# Reworking a minibinder for a DUF1320 protein

How do you cover a surface that is part grease, part charge and part bare backbone? This site on a DUF1320 domain-containing protein from Victivallales posed that problem, with nonpolar and charged side chains on its helices and exposed peptide groups in a neighboring loop.

Target sequence: MYTTLEAFERRLGRAYCEIYATDAPRALADLATAQAEIDGKLARRYAVPLTGQIAGSLAAEWQLVLASELAFGNTASGDLPAKLQKRIDEVRKQLEAAASGDMLLPDAAESAETGATFIASDPPVFGRKNMKGY

Starting minibinder, 78 residues: SARKQKKIVKNNLRLIIMMFTDWDPDDFDYDGMDADELLDLYNKIKAQAKKIPGAMEIFGGYFDFVKDQIMIYKKLSQ

Predicted starting complex, target first:
């Protein structure tokens, strides 16, 4: 988790209560979903979750923006403010740029060459003789 | 390469525009700017960020990093 529930509540202001009053656990679920998108898109290039102070602070902002999309998607209208839609689009462009090496995160650890797969031990599989029961 | 470095500069500038200004990142012709013009844009964004309480305390190091990327591009483009 790059941000906090408290920061998310502050970001949404009055809208927080309107969106989550009847489903308070959904706010954490929306933050977790936003983090999964961030980590899923960055995993091919960076060790996730990001742990650098600068990279973590940038990811906190990304998480707040993406979770806000999910929050407003829970409203009956589903309408997003135009400024928020622009920020959502920009965040997704930034994630793609970071994953492709077209934007640098100054204090992020890159994925280990052998740990670039989703199984995290060896890429494409474990051609080692001691592959174990994972 | 100068081309790759300019793309890195462009994407980092778009990020700080989004975070610290009300500007639309699409309003700037990054590809048509030279290094000095990119540095001027950077300085304008940094001036906006300085108006936000606490921003430079958290992100001053990131601003320094972005400036370094512009200076690398300047060297590569000469």
């Amino acid at each position: 988790m790059y941000t906090t529930l408290e920061a998310f509540e502050r970001r949404l202001g009055r809208a927080y209560c309107e969106i989550y009053a009847t489903d308070a656990p959904r706010a954490l679920a929306d933050l977790a979903t936003a983090q999964a998108e961030i980590d899923g898109k960055l995993a091919r290039r960076y060790a996730v979750p990001l742990t650098g102070q600068i990279a973590g602070s940038l990811a906190a902002e990304w998480q707040l923006v993406l979770a806000s999309e999910l929050a407003f998607g829970n409203t009956a209208s589903g309408d997003l403010p135009a400024k928020l839609q622009k920020r959502i689009d920009e965040v997704r462009k930034q994630l793609e740029a970071a994953a492709s090496g077209d934007m640098l995160l100054p204090d992020a650890a890159e994925s280990a060459e052998t740990g670039a797969t989703f199984i995290a031990s060896d890429p494409p599989v474990f051609g080692r003789k001691n592959m174990k029961g994972y | 390469s100068a081309r790759k470095q300019k793309k890195i500069v462009k994407n980092n500038l778009r990020l700080i525009i989004m975070m610290f200004t009300d500007w639309d990142p699409d309003d700037f012709d990054y590809d048509g700017m030279d290094a000095d013009e990119l540095l001027d844009l950077y300085n304008k964004i940094k001036a906006q960020a300085k108006k936000i309480p606490g921003a430079m305390e958290i992100f001053g190091g990131y601003f320094d990093f972005v400036k370094d990327q512009i200076m690398i591009y300047k060297k590569l483009s000469q």

All structures and binding effects described here were predicted by computation, not measured. Each trial altered the parent, meaning the best design so far, and every changed residue belongs to the binder.

## Trial 1: I8→K + N11→I

In the binder's first helix, I8 touched target D102 and L104. N11 lay against target A97, D102 and M103 and hydrogen-bonded to the D102 backbone. Computed binding went down sharply. The complex could not be modelled reliably, so contacts offer no explanation, though isoleucine's side chain cannot hydrogen-bond.

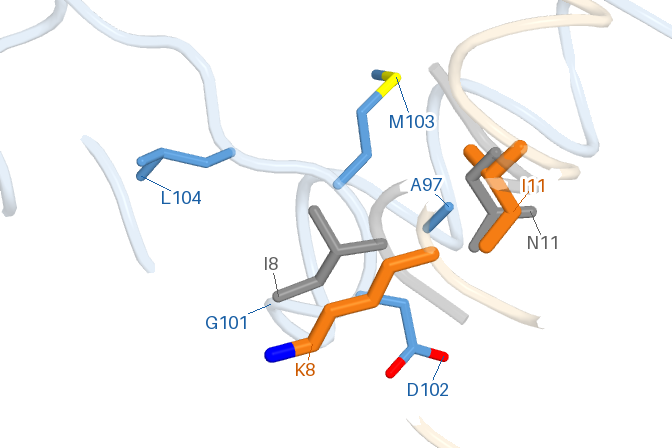
I8→K and N11→I near target A97, D102, M103 and L104, with old side chains gray, new ones orange and target residues blue. Only one of the repeated predictions is pictured each time, with dashes for its possible hydrogen bonds; some don't hold up in repeat predictions, and the text doesn't count them.

## Trial 2: M19→L + F59→E

M19, in helix 1, met target L58 and E61, while F59, in helix 3, covered target S57 and L58. The modelled interface deteriorated badly. L19 retained only target E61, and E59 just grazed target S57. Binder N11 and N12 also lost contacts with the target loop. Uncovering the target's nonpolar L58 probably hurt, though either change could be responsible.

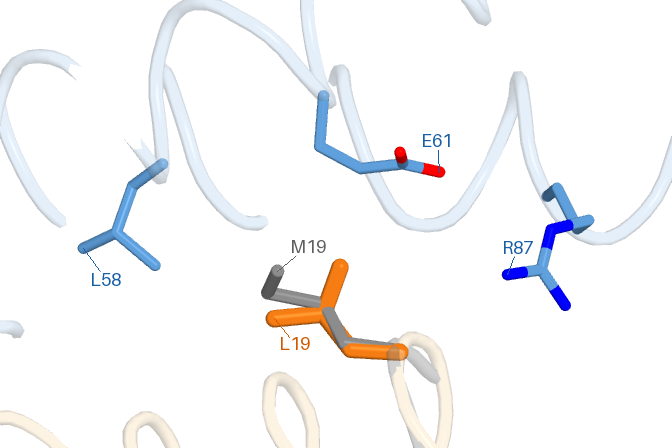
M19→L beside target L58, E61 and R87.

## Trial 3: Y62→P + Q69→M

In helix 3, Y62 rested on target I54, L58 and P106, and Q69 brushed target L104. The pair was predicted to be very harmful. No dependable binding arrangement emerged. Proline may have disrupted the helix, but it was not tested alone.

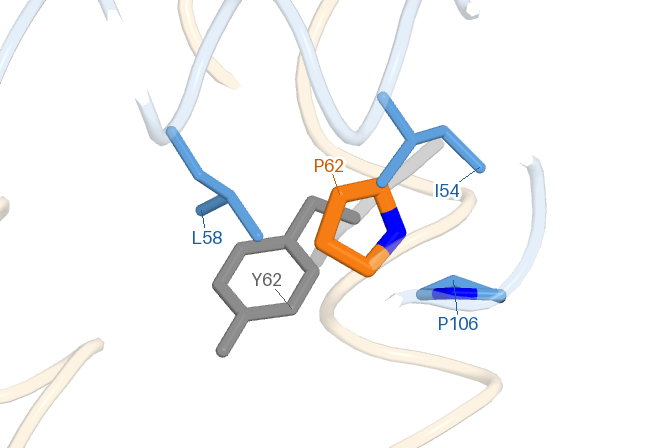
Y62→P near target I54, L58 and P106.

## Trial 4: K7→F + R14→D

Along helix 1, K7 touched target D102, and R14 formed a salt bridge with target E90, close to the target's positive K93. The predicted effect was strongly negative. The binder's placement became uncertain, so repulsion between the new aspartate and target E90 is only a guess.

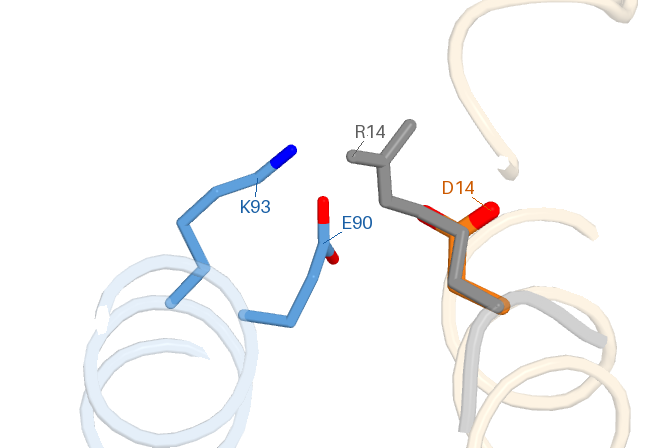
R14→D near target E90 and K93.

## Trial 5: R14→N + P25→K

Both R14 and the loop residue P25 leaned on target E90, with R14 supplying a salt bridge. Computed binding fell steeply. N14 only skimmed target E90 and Q94. K25 took over the bridge but sat near the target's like-charged K93, and binder D26 lost its bridge to target K86. Relocating the positive charge apparently could not replace the original arrangement.

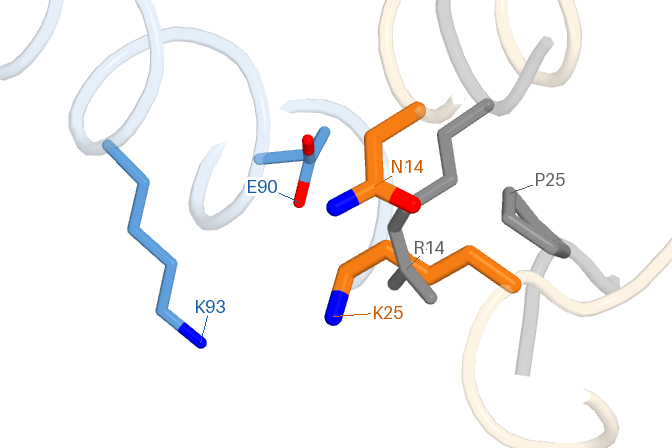
R14→N and P25→K around target E90 and K93.

## Trial 6: N11→Q

This change added one carbon to the side chain that hydrogen-bonded to the target's D102 backbone. The modelled interface deteriorated greatly. Q11 still touched target A97, D102 and M103, but the hydrogen bond was gone. Since both residues carry an amide, reach probably mattered: a backbone partner has little freedom to move and meet a longer side chain.

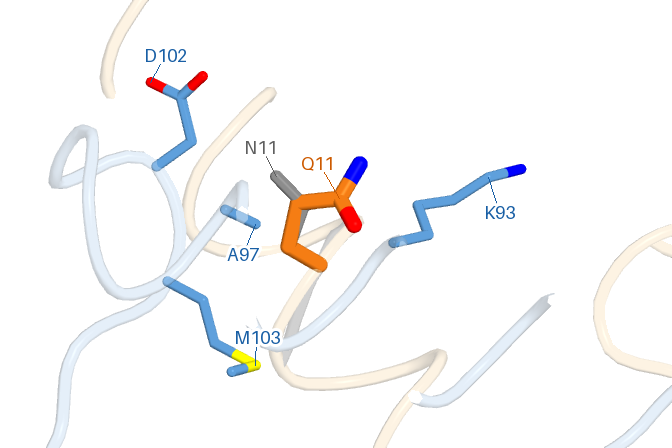
N11→Q near target A97, D102 and M103, with the old binder laid onto the new pose.

## Trial 7: K7→H + F59→R

In the parent, K7 contacted target D102, and F59 lay over target S57 and L58. Together, the changes were predicted to do substantial harm. H7 kept its contact. R59 hydrogen-bonded to the target's S57 backbone but left L58, and binder N12 lost its bond to the target's L104 backbone. As in trial 2, removing nonpolar cover at position 59 is a plausible but unisolated cause.

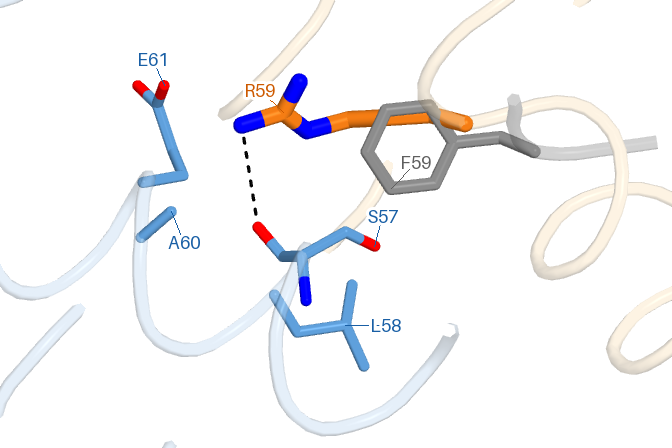
F59→R beside target S57, L58 and E61.

## Trial 8: N11→E

Here an acid replaced the neutral amide nestled against target A97, D102 and M103. Computed binding went far down. E11 kept those neighbors without the backbone hydrogen bond, while binder M18 and Y62 lost packing against target R87 and L58, respectively. Glutamate's side chain normally cannot donate a hydrogen bond, and its charge may be unwelcome beside target D102.

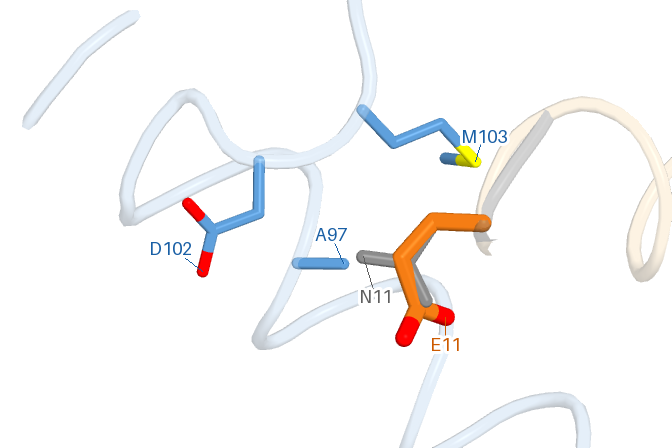
N11→E near target A97, D102 and M103, with the old binder superimposed on the new pose.

## Trial 9: M18→E

M18, in helix 1, lay among target R87, E90, V91 and Q94, its backbone hydrogen-bonded to R87. The predicted effect was negative. E18 kept that bond and added a salt bridge to target R87, but no longer reached V91 or Q94. The charge pair seemingly did not repay the lost packing.

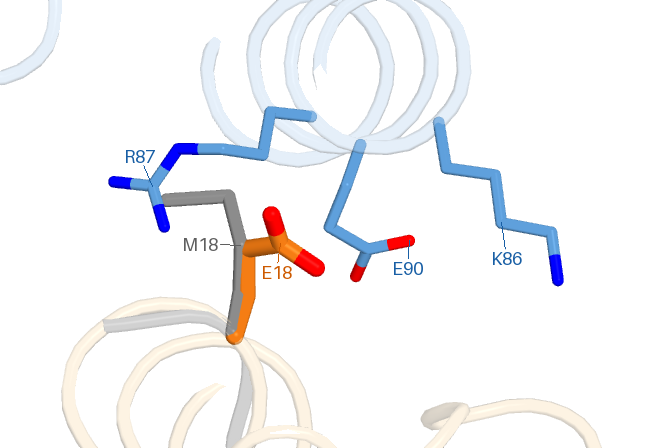
M18→E near target K86, R87 and E90, with the old binder overlaid on the new pose.

## Trial 10: N11→K

A long, positive side chain replaced the asparagine bonded to the backbone of the target's acidic D102. This was predicted to be highly harmful. There was no trustworthy complex to inspect, but lysine, like glutamine and glutamate, may simply have been too long.

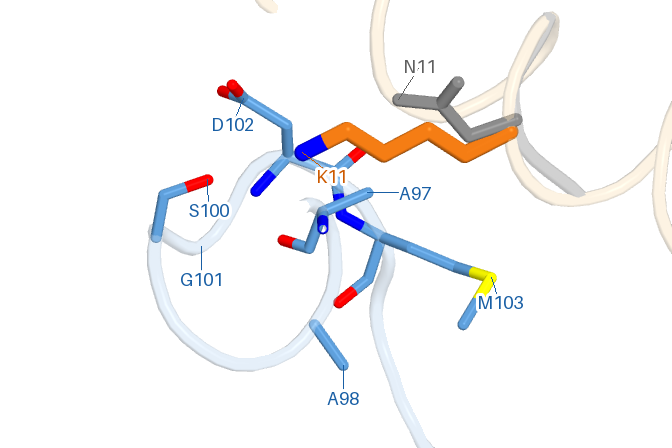
N11→K near target A97, G101, D102 and M103, with the variant laid onto the parent's pose.

## Trial 11: K7→E + N11→D

K7 and N11, both in contact with target D102, became acids. Computed binding dropped heavily. The binder could not be placed with confidence. Aspartate matches asparagine's size but lacks its donor group, and either new charge might have repelled target D102.

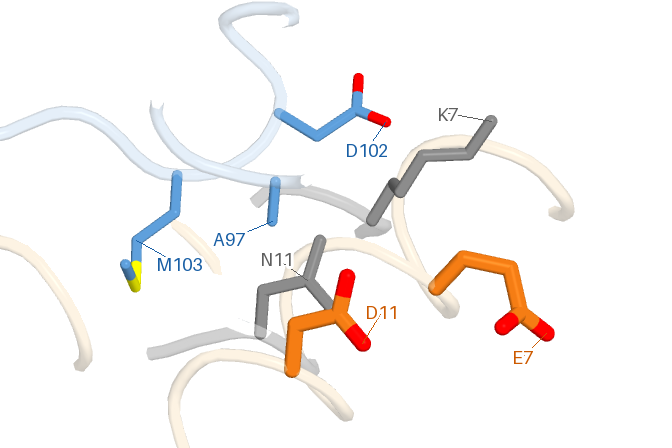
K7→E and N11→D near target A97, D102 and M103.

## Trial 12: L38→F + Q69→L

L38, in helix 2, had no consistent target contact, and Q69 only grazed target L104. The modelled interface improved, and this design became the parent. F38 likewise made no steady contact, L69 still only brushed target L104, and binder M18 lost packing against target R87. These contacts do not explain the gain, and neither change can be credited alone.

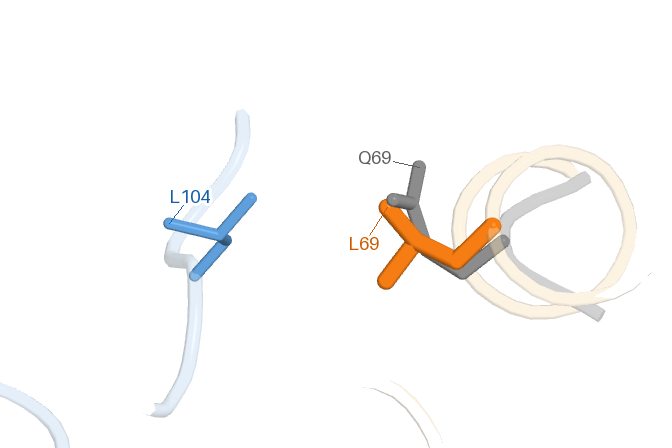
Q69→L beside target L104.

## Trial 13: R14→H

In the new parent, R14 still formed its salt bridge with target E90. With histidine there, computed binding went down. H14 touched target E90 and hydrogen-bonded to Q94, but the bridge vanished. Binder D26 gained a bridge to target K93, while binder D24 approached the like-charged target E90. Shorter and mostly neutral, histidine was probably a poorer partner for that acid.

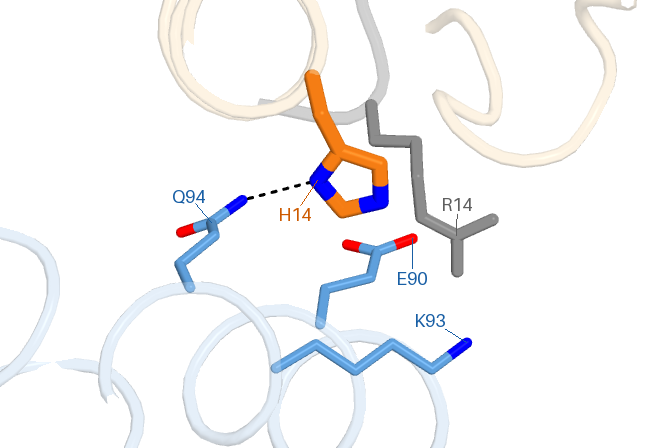
R14→H among target E90, K93 and Q94.

## Trial 14: L15→M

L15, in helix 1, sat against target L58, Q94 and M103. The change was predicted to be helpful and was carried into the next parent. M15 kept those neighbors and also reached target W62. The backbone of binder I58 gained a hydrogen bond to target Q53, although N12 lost its bond to target L104 and M18 its contact with target Q94. Methionine's longer, flexible chain likely filled this largely nonpolar patch better.

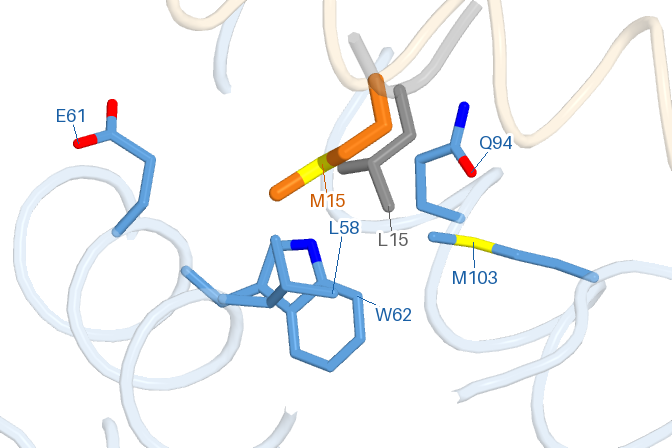
L15→M among target L58, W62, Q94 and M103.

## Trial 15: I16→A

I16, also in helix 1, made no lasting contact with the target. Trimming it was predicted to be harmless but offered no clear gain, so the parent stayed. A16 made no steady contact either, though binder N12 regained its bond to the target's L104 backbone. The bulk at position 16 appeared dispensable.

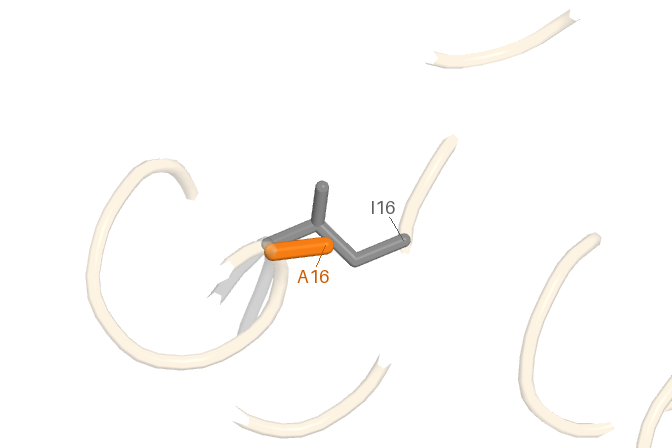
I16→A, with no target residue close enough to draw.

## Trial 16: Y62→E + F65→Q

In helix 3, Y62 covered target I54, L58 and P106, and F65 covered target L104 and P106. The predicted effect was roughly neutral, and the parent was kept. E62 retained only target P106, and Q65 only target L104. Binder I8, M15 and I58 lost links to target L104, W62 and Q53, respectively. Meanwhile, binder N12, M18 and F59 gained links to target L104, Q94 and I54, which may have offset the losses.

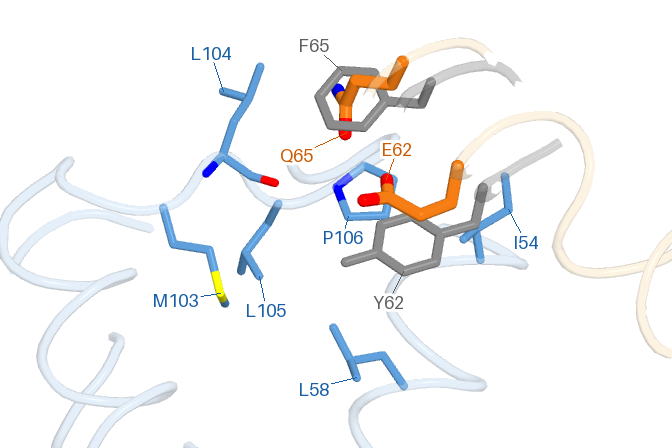
Y62→E and F65→Q near target I54, L58, L104 and P106.

## The resulting design

The best design came from trial 14 and carried L15→M + L38→F + Q69→L. Its computed binding was far better than the starting design's, and its interface was modelled with confidence.

Final sequence: SARKQKKIVKNNLRMIIMMFTDWDPDDFDYDGMDADEFLDLYNKIKAQAKKIPGAMEIFGGYFDFVKDLIMIYKKLSQ

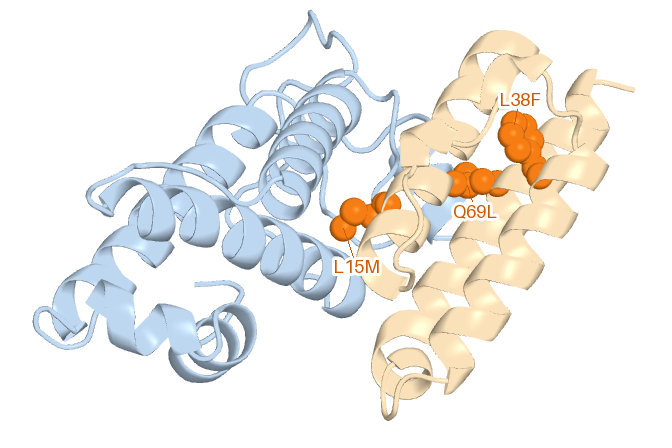
The final complex, with the target pale blue, the binder pale orange and the side chains that differ from the start as orange spheres.

## What this target wants

The predictions favor an interface carried by binder helix 1. Position 11 suited asparagine, a short, neutral donor for the target's D102 backbone. Position 15 preferred methionine to leucine against target L58, W62 and M103. Position 14 favored arginine facing target E90, and position 18 a nonpolar chain reaching target V91.

Paired changes suggest, less firmly, keeping binder M19 and F59 over target L58, keeping K7 and I8 beside the target loop, and adopting F38 with L69. The binder's aromatic rings at 62 and 65 appeared replaceable.

The predictions argue against replacing binder N11, removing the charge at 14 or putting an acid at 18, and more tentatively against a charge at 59 or proline in helix 3. In these models, a new salt bridge or hydrogen bond did not by itself make up for losing a well-fitted side chain.